Computed binder design against a DUF3263 domain-containing protein from Microbacteriaceae

Target, DUF3263 domain-containing protein (Microbacteriaceae): MHVAQPSAKAAHDDLTELEAALLEFEELHPAHSLAKADALRDRFGMSPARYYQTLGILIESSAALRAHPLLVGRLRRTRDERRLRRRGDGSRATQ
Starting design, a 90-residue minibinder: DEEEEERSIERIIEALEDIEEQANFIIKGNGRFLSPFLRAQIIEVILRAIRRLRRRNSGDDEDLVDLIEEFIDFLEEVAEEFRRRFRRRR

Modelled complex:
């Protein structure tokens, strides 16, 4: 099962043209806004829902981290903080 | 149970797209000017969608929950943009 291997191949996989463009777009437009949603539609034909789904998958990529280390690091940290809060709230709910 | 949650993510994405399209249709249909009534309608649609999303956001699928939370943040910012434009007209 080569797909499950955490190998140098995974570390060397390049971003597709779309993936690179989406990360560059997020670098330039980090804040949620109507203007961002309009730009996503105009430039990529993407809804915000599809964009955030795609971005969530993309930030797990080693290639994305190599190309945009500060951005991917921040996005992963935000996700990890949300997940920790969810698990903490669950523990308190049992009291 | 996991297969049902994954099918739910597809339906939730479609619902999110419907919400965004409804808001975009109202915005584009009125050009630069949105009456207070239309703005209130858009905000109400957004708030109802947020409440519905929060009720569903109790599953074990962390990726789905992450997506829903990110979209709720987007919707909250959109709603605040509509509120700010009214407060800033003075």
């Amino acid at each position: 099962m080569h797909v499950a291997q955490p190998s140098a191949k995974a570390a060397h996989d390049d971003l597709t043209e779309l993936e690179a463009a989406l990360l560059e777009f997020e670098e330039l437009h980090p804040a949620h806004s109507l203007a961002k949603a309009d730009a996503l539609r105009d430039r990529f034909g993407m809804s915000p829902a599809r964009y955030y789904q795609t971005l969530g998958i993309l930030i797990e990529s080693s290639a994305a981290l190599r190309a945009h280390p500060l951005l991917v690091g921040r996005l992963r940290r935000t996700r990890d903080e949300r997940r920790l809060r969810r698990r903490g709230d669950g523990s308190r709910a049992t009291q | 149970d996991e297969e049902e949650e994954e099918r739910s993510i597809e339906r939730i994405i479609e619902a999110l797209e419907d919400i965004e399209e409804q808001a975009n249709f109202i915005i584009k249909g009125n050009g630069r000017f949105l009456s207070p009534f239309l703005r209130a309608q858009i905000i109400e649609v957004i708030l109802r969608a947020i409440r519905r999303l929060r009720r569903r956001n109790s599953g074990d699928d962390e990726d789905l929950v992450d997506l829903i939370e990110e979209f709720i943040d987007f919707l909250e910012e959109v709603a605040e943009e509509f509120r700010r434009r009214f407060r800033r007209r003075r």
Both the complexes and the changes in binding described here were computed by a model that scores predicted interfaces; nothing was measured.

Step 1 introduced N24G/E69I/E81L into the starting design, which served as the first reference. Predicted affinity fell sharply, and the reference was kept. On binder helix 1, N24 had only brushed target D38 and R41. On helix 3, E69 had a salt bridge with target R86 and lay against R82 and R86, while the side chain of E81 hydrogen-bonded to the backbone of target L34. The model found no dependable placement for the triple variant, so its new contacts cannot be read. Isoleucine cannot pair with arginine, which may have contributed, but the three effects are not separable.

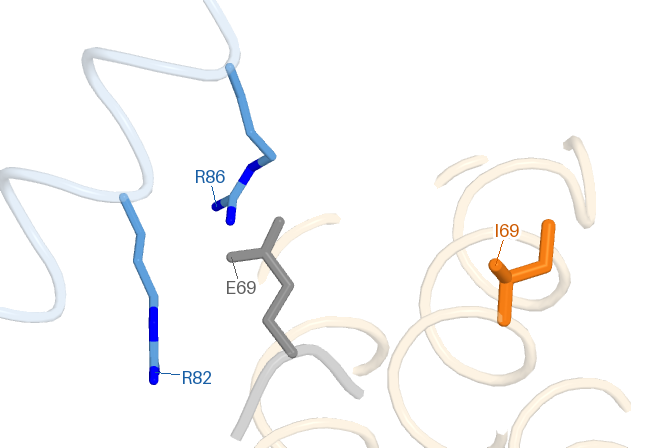
Close-up of E69I, with the variant laid onto the earlier design's pose, showing the old side chain in gray, the new one in orange and target residues R82 and R86 in blue. Only one of the repeated predictions is pictured each time, with dashes for its possible hydrogen bonds; the text counts only contacts that most of the models share.

Step 2 tested L16D/N24E/D63S. Predicted affinity again fell sharply, leaving the reference unchanged. L16, on helix 1, had rested against target A49, and D63, on helix 3, had a salt bridge with target R83; N24 made only slight contact with D38 and R41. Once more the complex was not placed with confidence. A likely factor is that aspartate put a charge where a nonpolar side chain had met alanine, though the other two substitutions may have contributed.

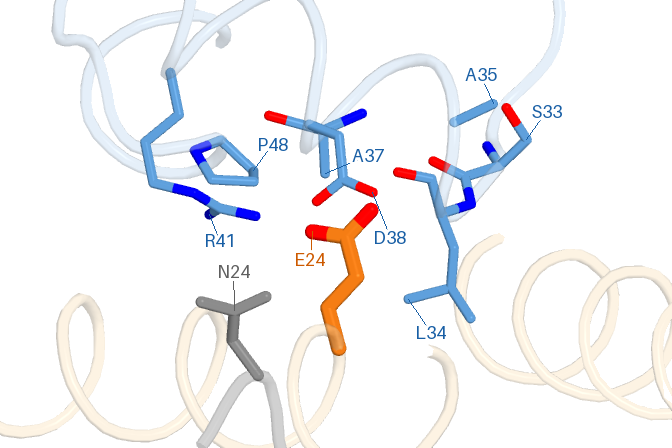
Close-up of N24E, with the variant laid onto the earlier design's pose, near target residues S33, L34, A35, A37, D38, R41 and P48.

Step 3 combined K28R/V45E. Predicted affinity rose, and this design became the reference. K28, on helix 1, had no lasting contact with the target; R28 lay against target L34 and formed a salt bridge with D38. Position 45, on helix 2, touched nothing on the target before or after. The new pairing of opposite charges plausibly helped, but V45E was not tested alone.

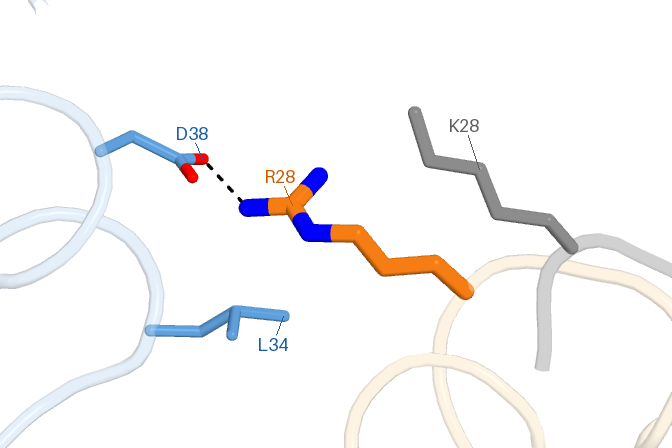
Close-up of K28R, with the old binder laid onto the new pose, near target residues L34 and D38.

Step 4 changed helix 3 through E69V/F71K/R85K. Predicted affinity fell sharply, so the reference stood. E69 had paired with target R86 and covered part of R82, F71 had lain against A49, and R85 had made marginal contact with L34. No reliable arrangement emerged for the variant. Valine removes a negative charge facing arginines and lysine adds a positive one nearby, a probable but unproven cause.

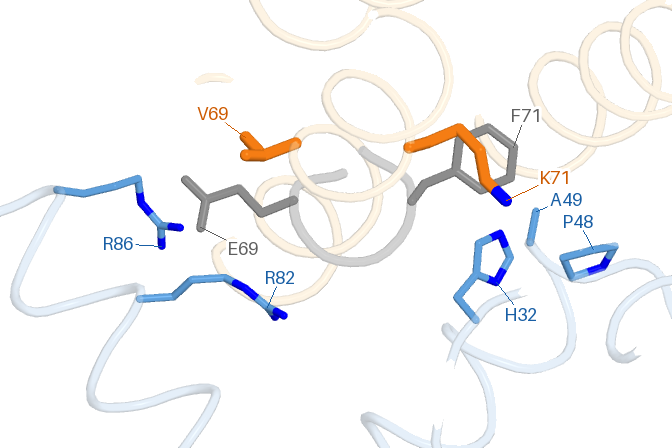
Close-up of E69V and F71K near target residues H32, P48, A49, R82 and R86.

Step 5 brought together E20D/R28K/F71A. Predicted affinity fell, and the reference was retained. On helix 1, D20 still touched target P48 but lost the salt bridge E20 had made with R41. K28 kept the salt bridge with D38 but no longer covered L34. On helix 3, A71 lost the contact F71 had made with A49. Aspartate's shorter side chain may explain the lost R41 pairing; how much each substitution cost is unknown.

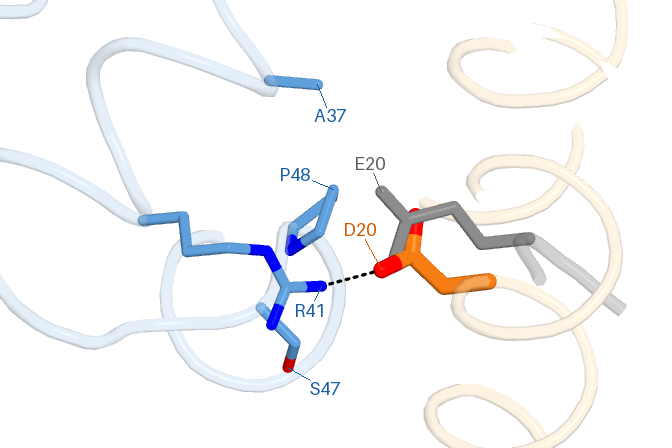
Close-up of E20D near target residues A37, R41, S47 and P48.

Step 6 applied E10K/L16Q/E81R. Predicted affinity fell sharply, and the design was not carried forward. E10, on helix 1, had a salt bridge with target R50, and L16 sat against A49. Near the end of helix 3, E81 touched S33 and its side chain hydrogen-bonded to the backbone of L34. The variant's placement was too uncertain to show what replaced these contacts. Lysine at position 10 would bring a positive charge toward R50, so repulsion is one plausible contributor.

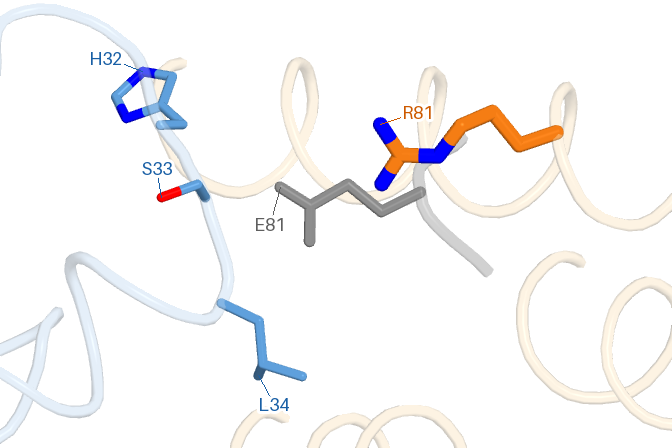
Close-up of E81R, with the variant laid onto the earlier design's pose, near target residues H32, S33 and L34.

Step 7 paired R55K with D73N. Predicted affinity was essentially unchanged, and the reference remained in place. Position 55, on helix 2, had no target contact in either version. On helix 3, D73 had a salt bridge with target R82, whereas N73 only grazed H32 and R82. Losing this charge pair may have mattered little because other binder acids still lay near the same arginine.

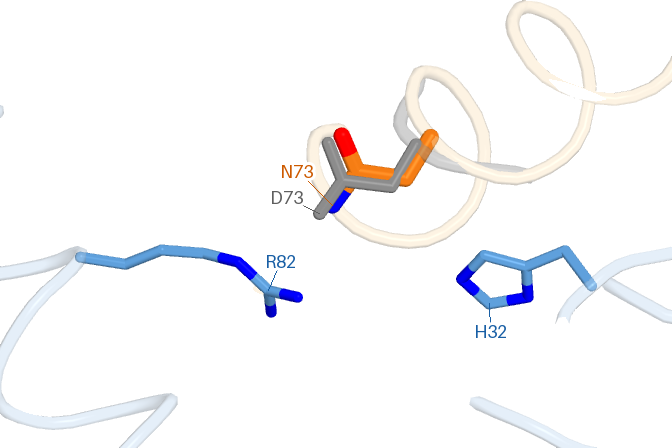
Close-up of D73N near target residues H32 and R82.

Step 8 examined D63Q/R85M, both on helix 3. Predicted affinity held about level, so neither substitution was adopted. Q63 made only faint contact with target R83 in place of D63's salt bridge, and M85 lost R85's slight contact with L34. Elsewhere, binder I13 no longer touched R50, and binder R28 came near R41, another positive charge. Neighboring acids that also faced R83 may have covered for the missing one.

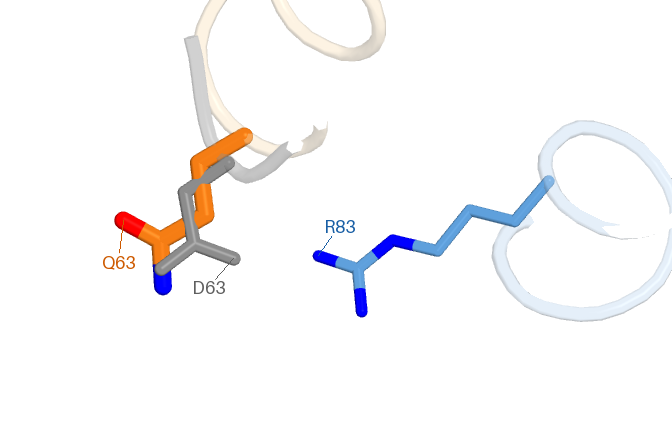
Close-up of D63Q near target residue R83.

Step 9 introduced I13T/V65L/V78I. Predicted affinity rose, and the design became the new reference. On helix 1, T13 kept I13's contact with target R50 but not the one with Q53. On helix 3, L65 covered R86 as V65 had, while I78 reached S33 as well as L34. Binder E17 also came to rest on R50, and R28's side chain gained a hydrogen bond to the backbone of L34, though L16 lost A49. Isoleucine's larger nonpolar surface may have helped at position 78, but the gain belongs to the set.

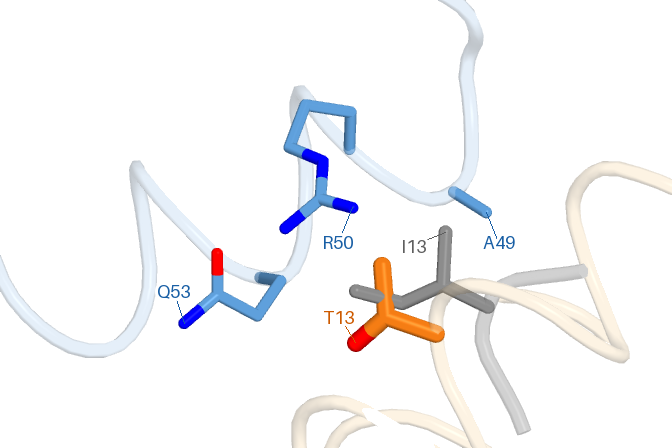
Close-up of I13T near target residues A49, R50 and Q53.

Step 10 exchanged two neighboring acids on helix 3, E62D/D63E. Predicted affinity was about the same, and the reference did not change. D62 still lay against target R83, paired with R86 and hydrogen-bonded to R86 through its own backbone, but it lost the salt bridge with R87. E63 barely reached R83, and R28 lost its hydrogen bond to L34's backbone. Both positions stayed negative beside the arginines, which may be why little changed.

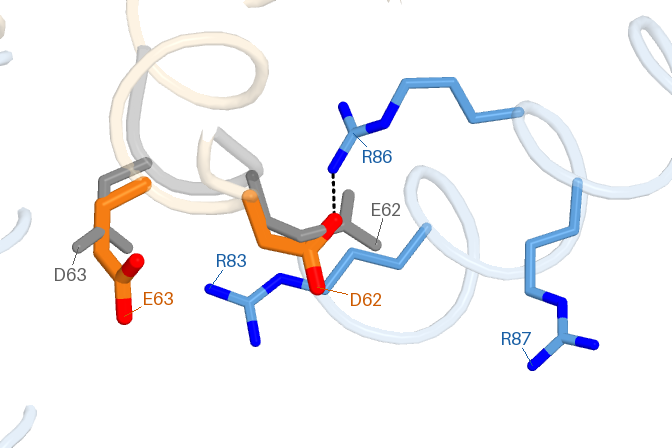
Close-up of E62D and D63E near target residues R83, R86 and R87.

Step 11 tried R54Q/E70R/F74A. Predicted affinity fell, and the reference was kept. E70, on helix 3, had hydrogen-bonded to target H32, paired with R82 and lain against both residues and Y52. R70 kept only the Y52 contact, formed a salt bridge with target E26 and came close to the like-charged K36. F74 had covered H32, A37, P48 and Y52; A74 retained H32 alone. Position 54, on helix 2, had no contact either way. Alanine's small size fits the loss at 74, but the costs at 70 and 74 are not separated.

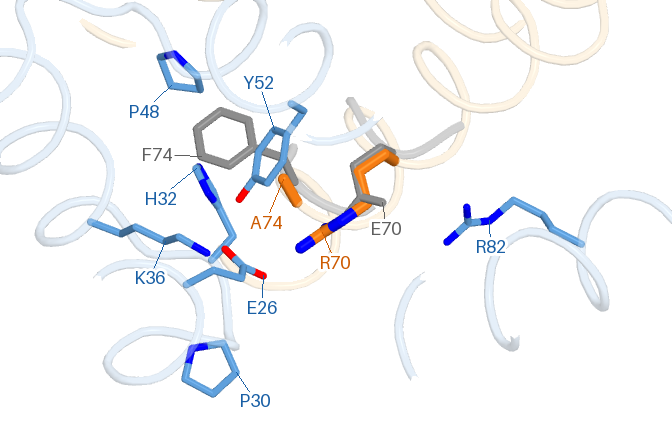
Close-up of E70R and F74A near target residues E26, P30, H32, K36, P48, Y52 and R82.

Step 12 combined E17Q/I78S/E81F. Predicted affinity fell sharply, so the reference stayed. On helix 1, E17 had hydrogen-bonded to target S47 and paired with R50; Q17 held neither. On helix 3, S78 scarcely met L34, and F81 covered L34 without E81's hydrogen bond to its backbone. Binder E20 gained hydrogen bonds to S47 and the backbone of A49, but E10 and T13 both lost R50. Glutamine's lack of charge accounts for the missing salt bridge at 17, not necessarily for the whole decline.

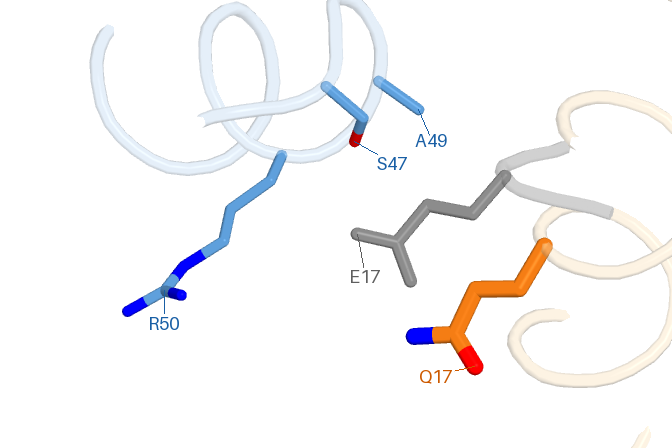
Close-up of E17Q near target residues S47, A49 and R50.

Step 13 changed two helix 3 positions, E70I/F74Q. Predicted affinity fell, and the reference was unaltered. I70 touched only target Y52, without E70's links to H32 and R82. Q74 kept H32 but lost A37, P48 and Y52. Nearby, binder I78 lost S33 and F82 lost L34. The likely problem is a polarity mismatch, with a nonpolar side chain facing arginine and a polar one replacing an aromatic ring.

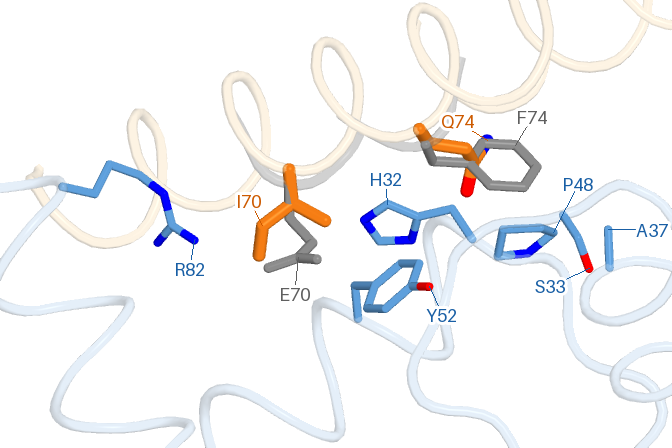
Close-up of F74Q and E70I near target residues H32, S33, A37, P48, Y52 and R82.

Step 14 assembled T13S/I27L/E70F. Predicted affinity fell sharply, and the design was set aside. On helix 1, S13 exchanged T13's contact with target R50 for a hydrogen bond to Q53, while L27 stayed against L34 as I27 had. On helix 3, F70 still covered H32 and Y52 but lost the hydrogen bond to H32 and the salt bridge with R82. Binder E17 also stopped touching R50. Phenylalanine cannot replace glutamate's charge, a probable part of the loss.

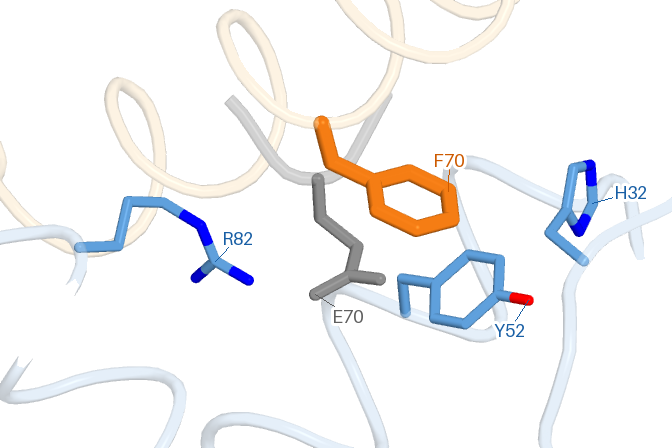
Close-up of E70F near target residues H32, Y52 and R82.

Step 15 made two helix 1 substitutions, E20Q/I27M. Predicted affinity fell, leaving the reference as it was. Q20 remained against target P48 but lost E20's salt bridge with R41, as expected for a neutral side chain. M27 still met L34. Binder E17 lost its packing against S47, and R28 lost its hydrogen bond to the backbone of L34. The contacts point toward position 20, without excluding a cost at 27.

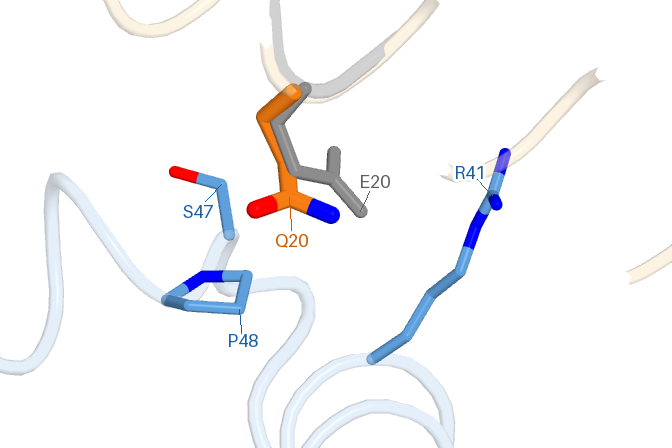
Close-up of E20Q near target residues R41, S47 and P48.

Step 16 joined E10Q/R28F/E62D. Predicted affinity was practically level, and the reference was maintained. Q10 lost the salt bridge with target R50. F28 gave up R28's polar links to D38 and L34's backbone but spread over A37, D38 and R41. D62 lost only the pairing with R87. Binder E20 gained S47 and A49, whereas E17 lost S47 and T13 lost R50. The aromatic contact at 28 may have offset some of the lost polar ones.

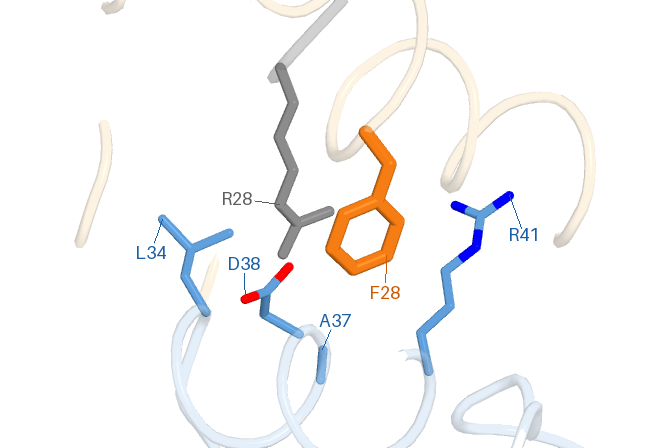
Close-up of R28F near target residues L34, A37, D38 and R41.

Step 17 consisted of A15V alone, on helix 1. Predicted affinity rose, and the variant became the reference. Neither A15 nor V15 had a steady target contact. Around it, binder L16 regained A49, while I27 lost L34 and R28 lost its hydrogen bond to that residue's backbone. The gain can be assigned to this substitution, but the mixed contact changes do not explain it.

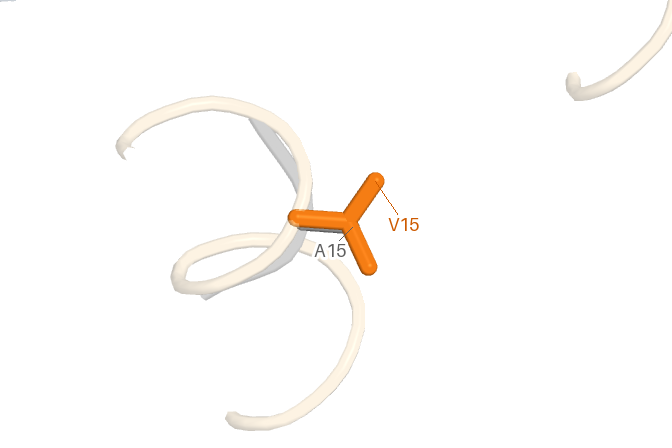
Close-up of A15V, where no target residue is close enough to be drawn.

Step 18 paired D60G with F71A. Predicted affinity rose, and the design replaced the reference. Position 60, in the loop before helix 3, touched no target residue before or after. A71 gave up F71's contact with target A49. Binder E20 exchanged its R41 salt bridge for hydrogen bonds to S47 and the backbone of A49, while I9 lost Q53 and T13 lost A49. The new polar contacts at 20 may have compensated, but the share due to each substitution is unresolved.

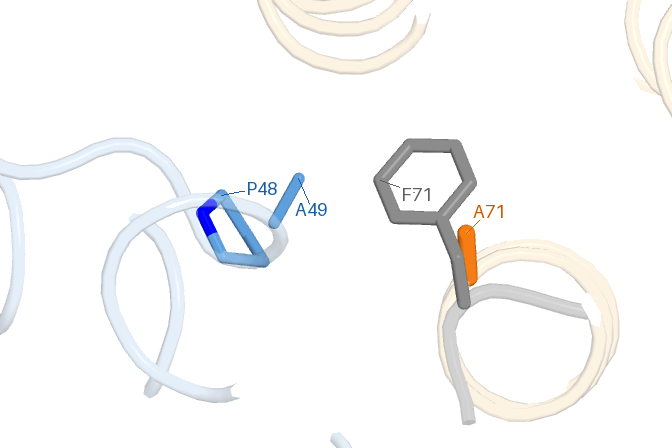
Close-up of F71A near target residues P48 and A49.

The design from step 18 was the best overall, with predicted affinity far above the start. It carries I13T/A15V/K28R/V45E/D60G/V65L/F71A/V78I.

Best design: DEEEEERSIERITEVLEDIEEQANFIIRGNGRFLSPFLRAQIIEEILRAIRRLRRRNSGGDEDLLDLIEEAIDFLEEIAEEFRRRFRRRR

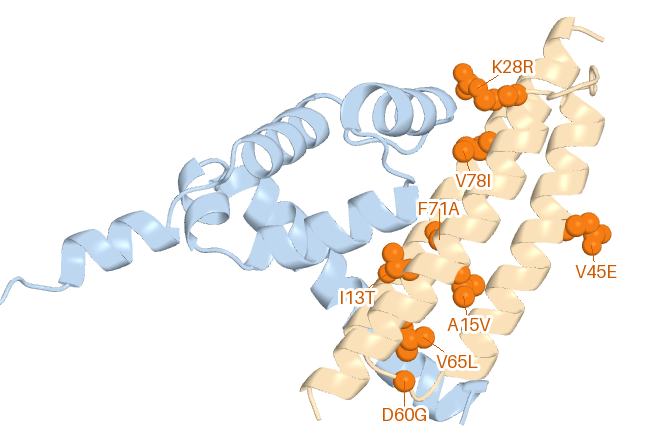
The whole final complex, with the target in pale blue, the binder in pale orange and the side chains that differ from the start as orange spheres.

The predictions favor an acidic binder face against this target's arginines. On helix 3, E62, D63, D66, E69, E70 and D73 face R82, R83, R86 and R87; on helix 1, E10 and E17 face R50, and E21 faces R41. Single contacts in this network can be expendable: D63Q, D73N and E10Q each appeared in steps with little net change. E70 looks more demanding, since arginine, isoleucine and phenylalanine there all accompanied losses. Glutamate is also favored at 20, where aspartate and glutamine came with declines.

Between the charges, nonpolar side chains suit the target's smoother patches: L16 and L67 at A49, I27, I78 and F82 at L34, and an aromatic F74 across H32, A37, P48 and Y52. F71 seems dispensable, as alanine there featured in both a loss and a gain. R28 arrived with a gain but has no steady contact in the best design, so its present role is uncertain.

The predictions advise against positive or nonpolar replacements in the acidic row, polar ones at 16 and 78, and small or polar ones at 74. Most of these came in combinations, so they are leanings, not rules.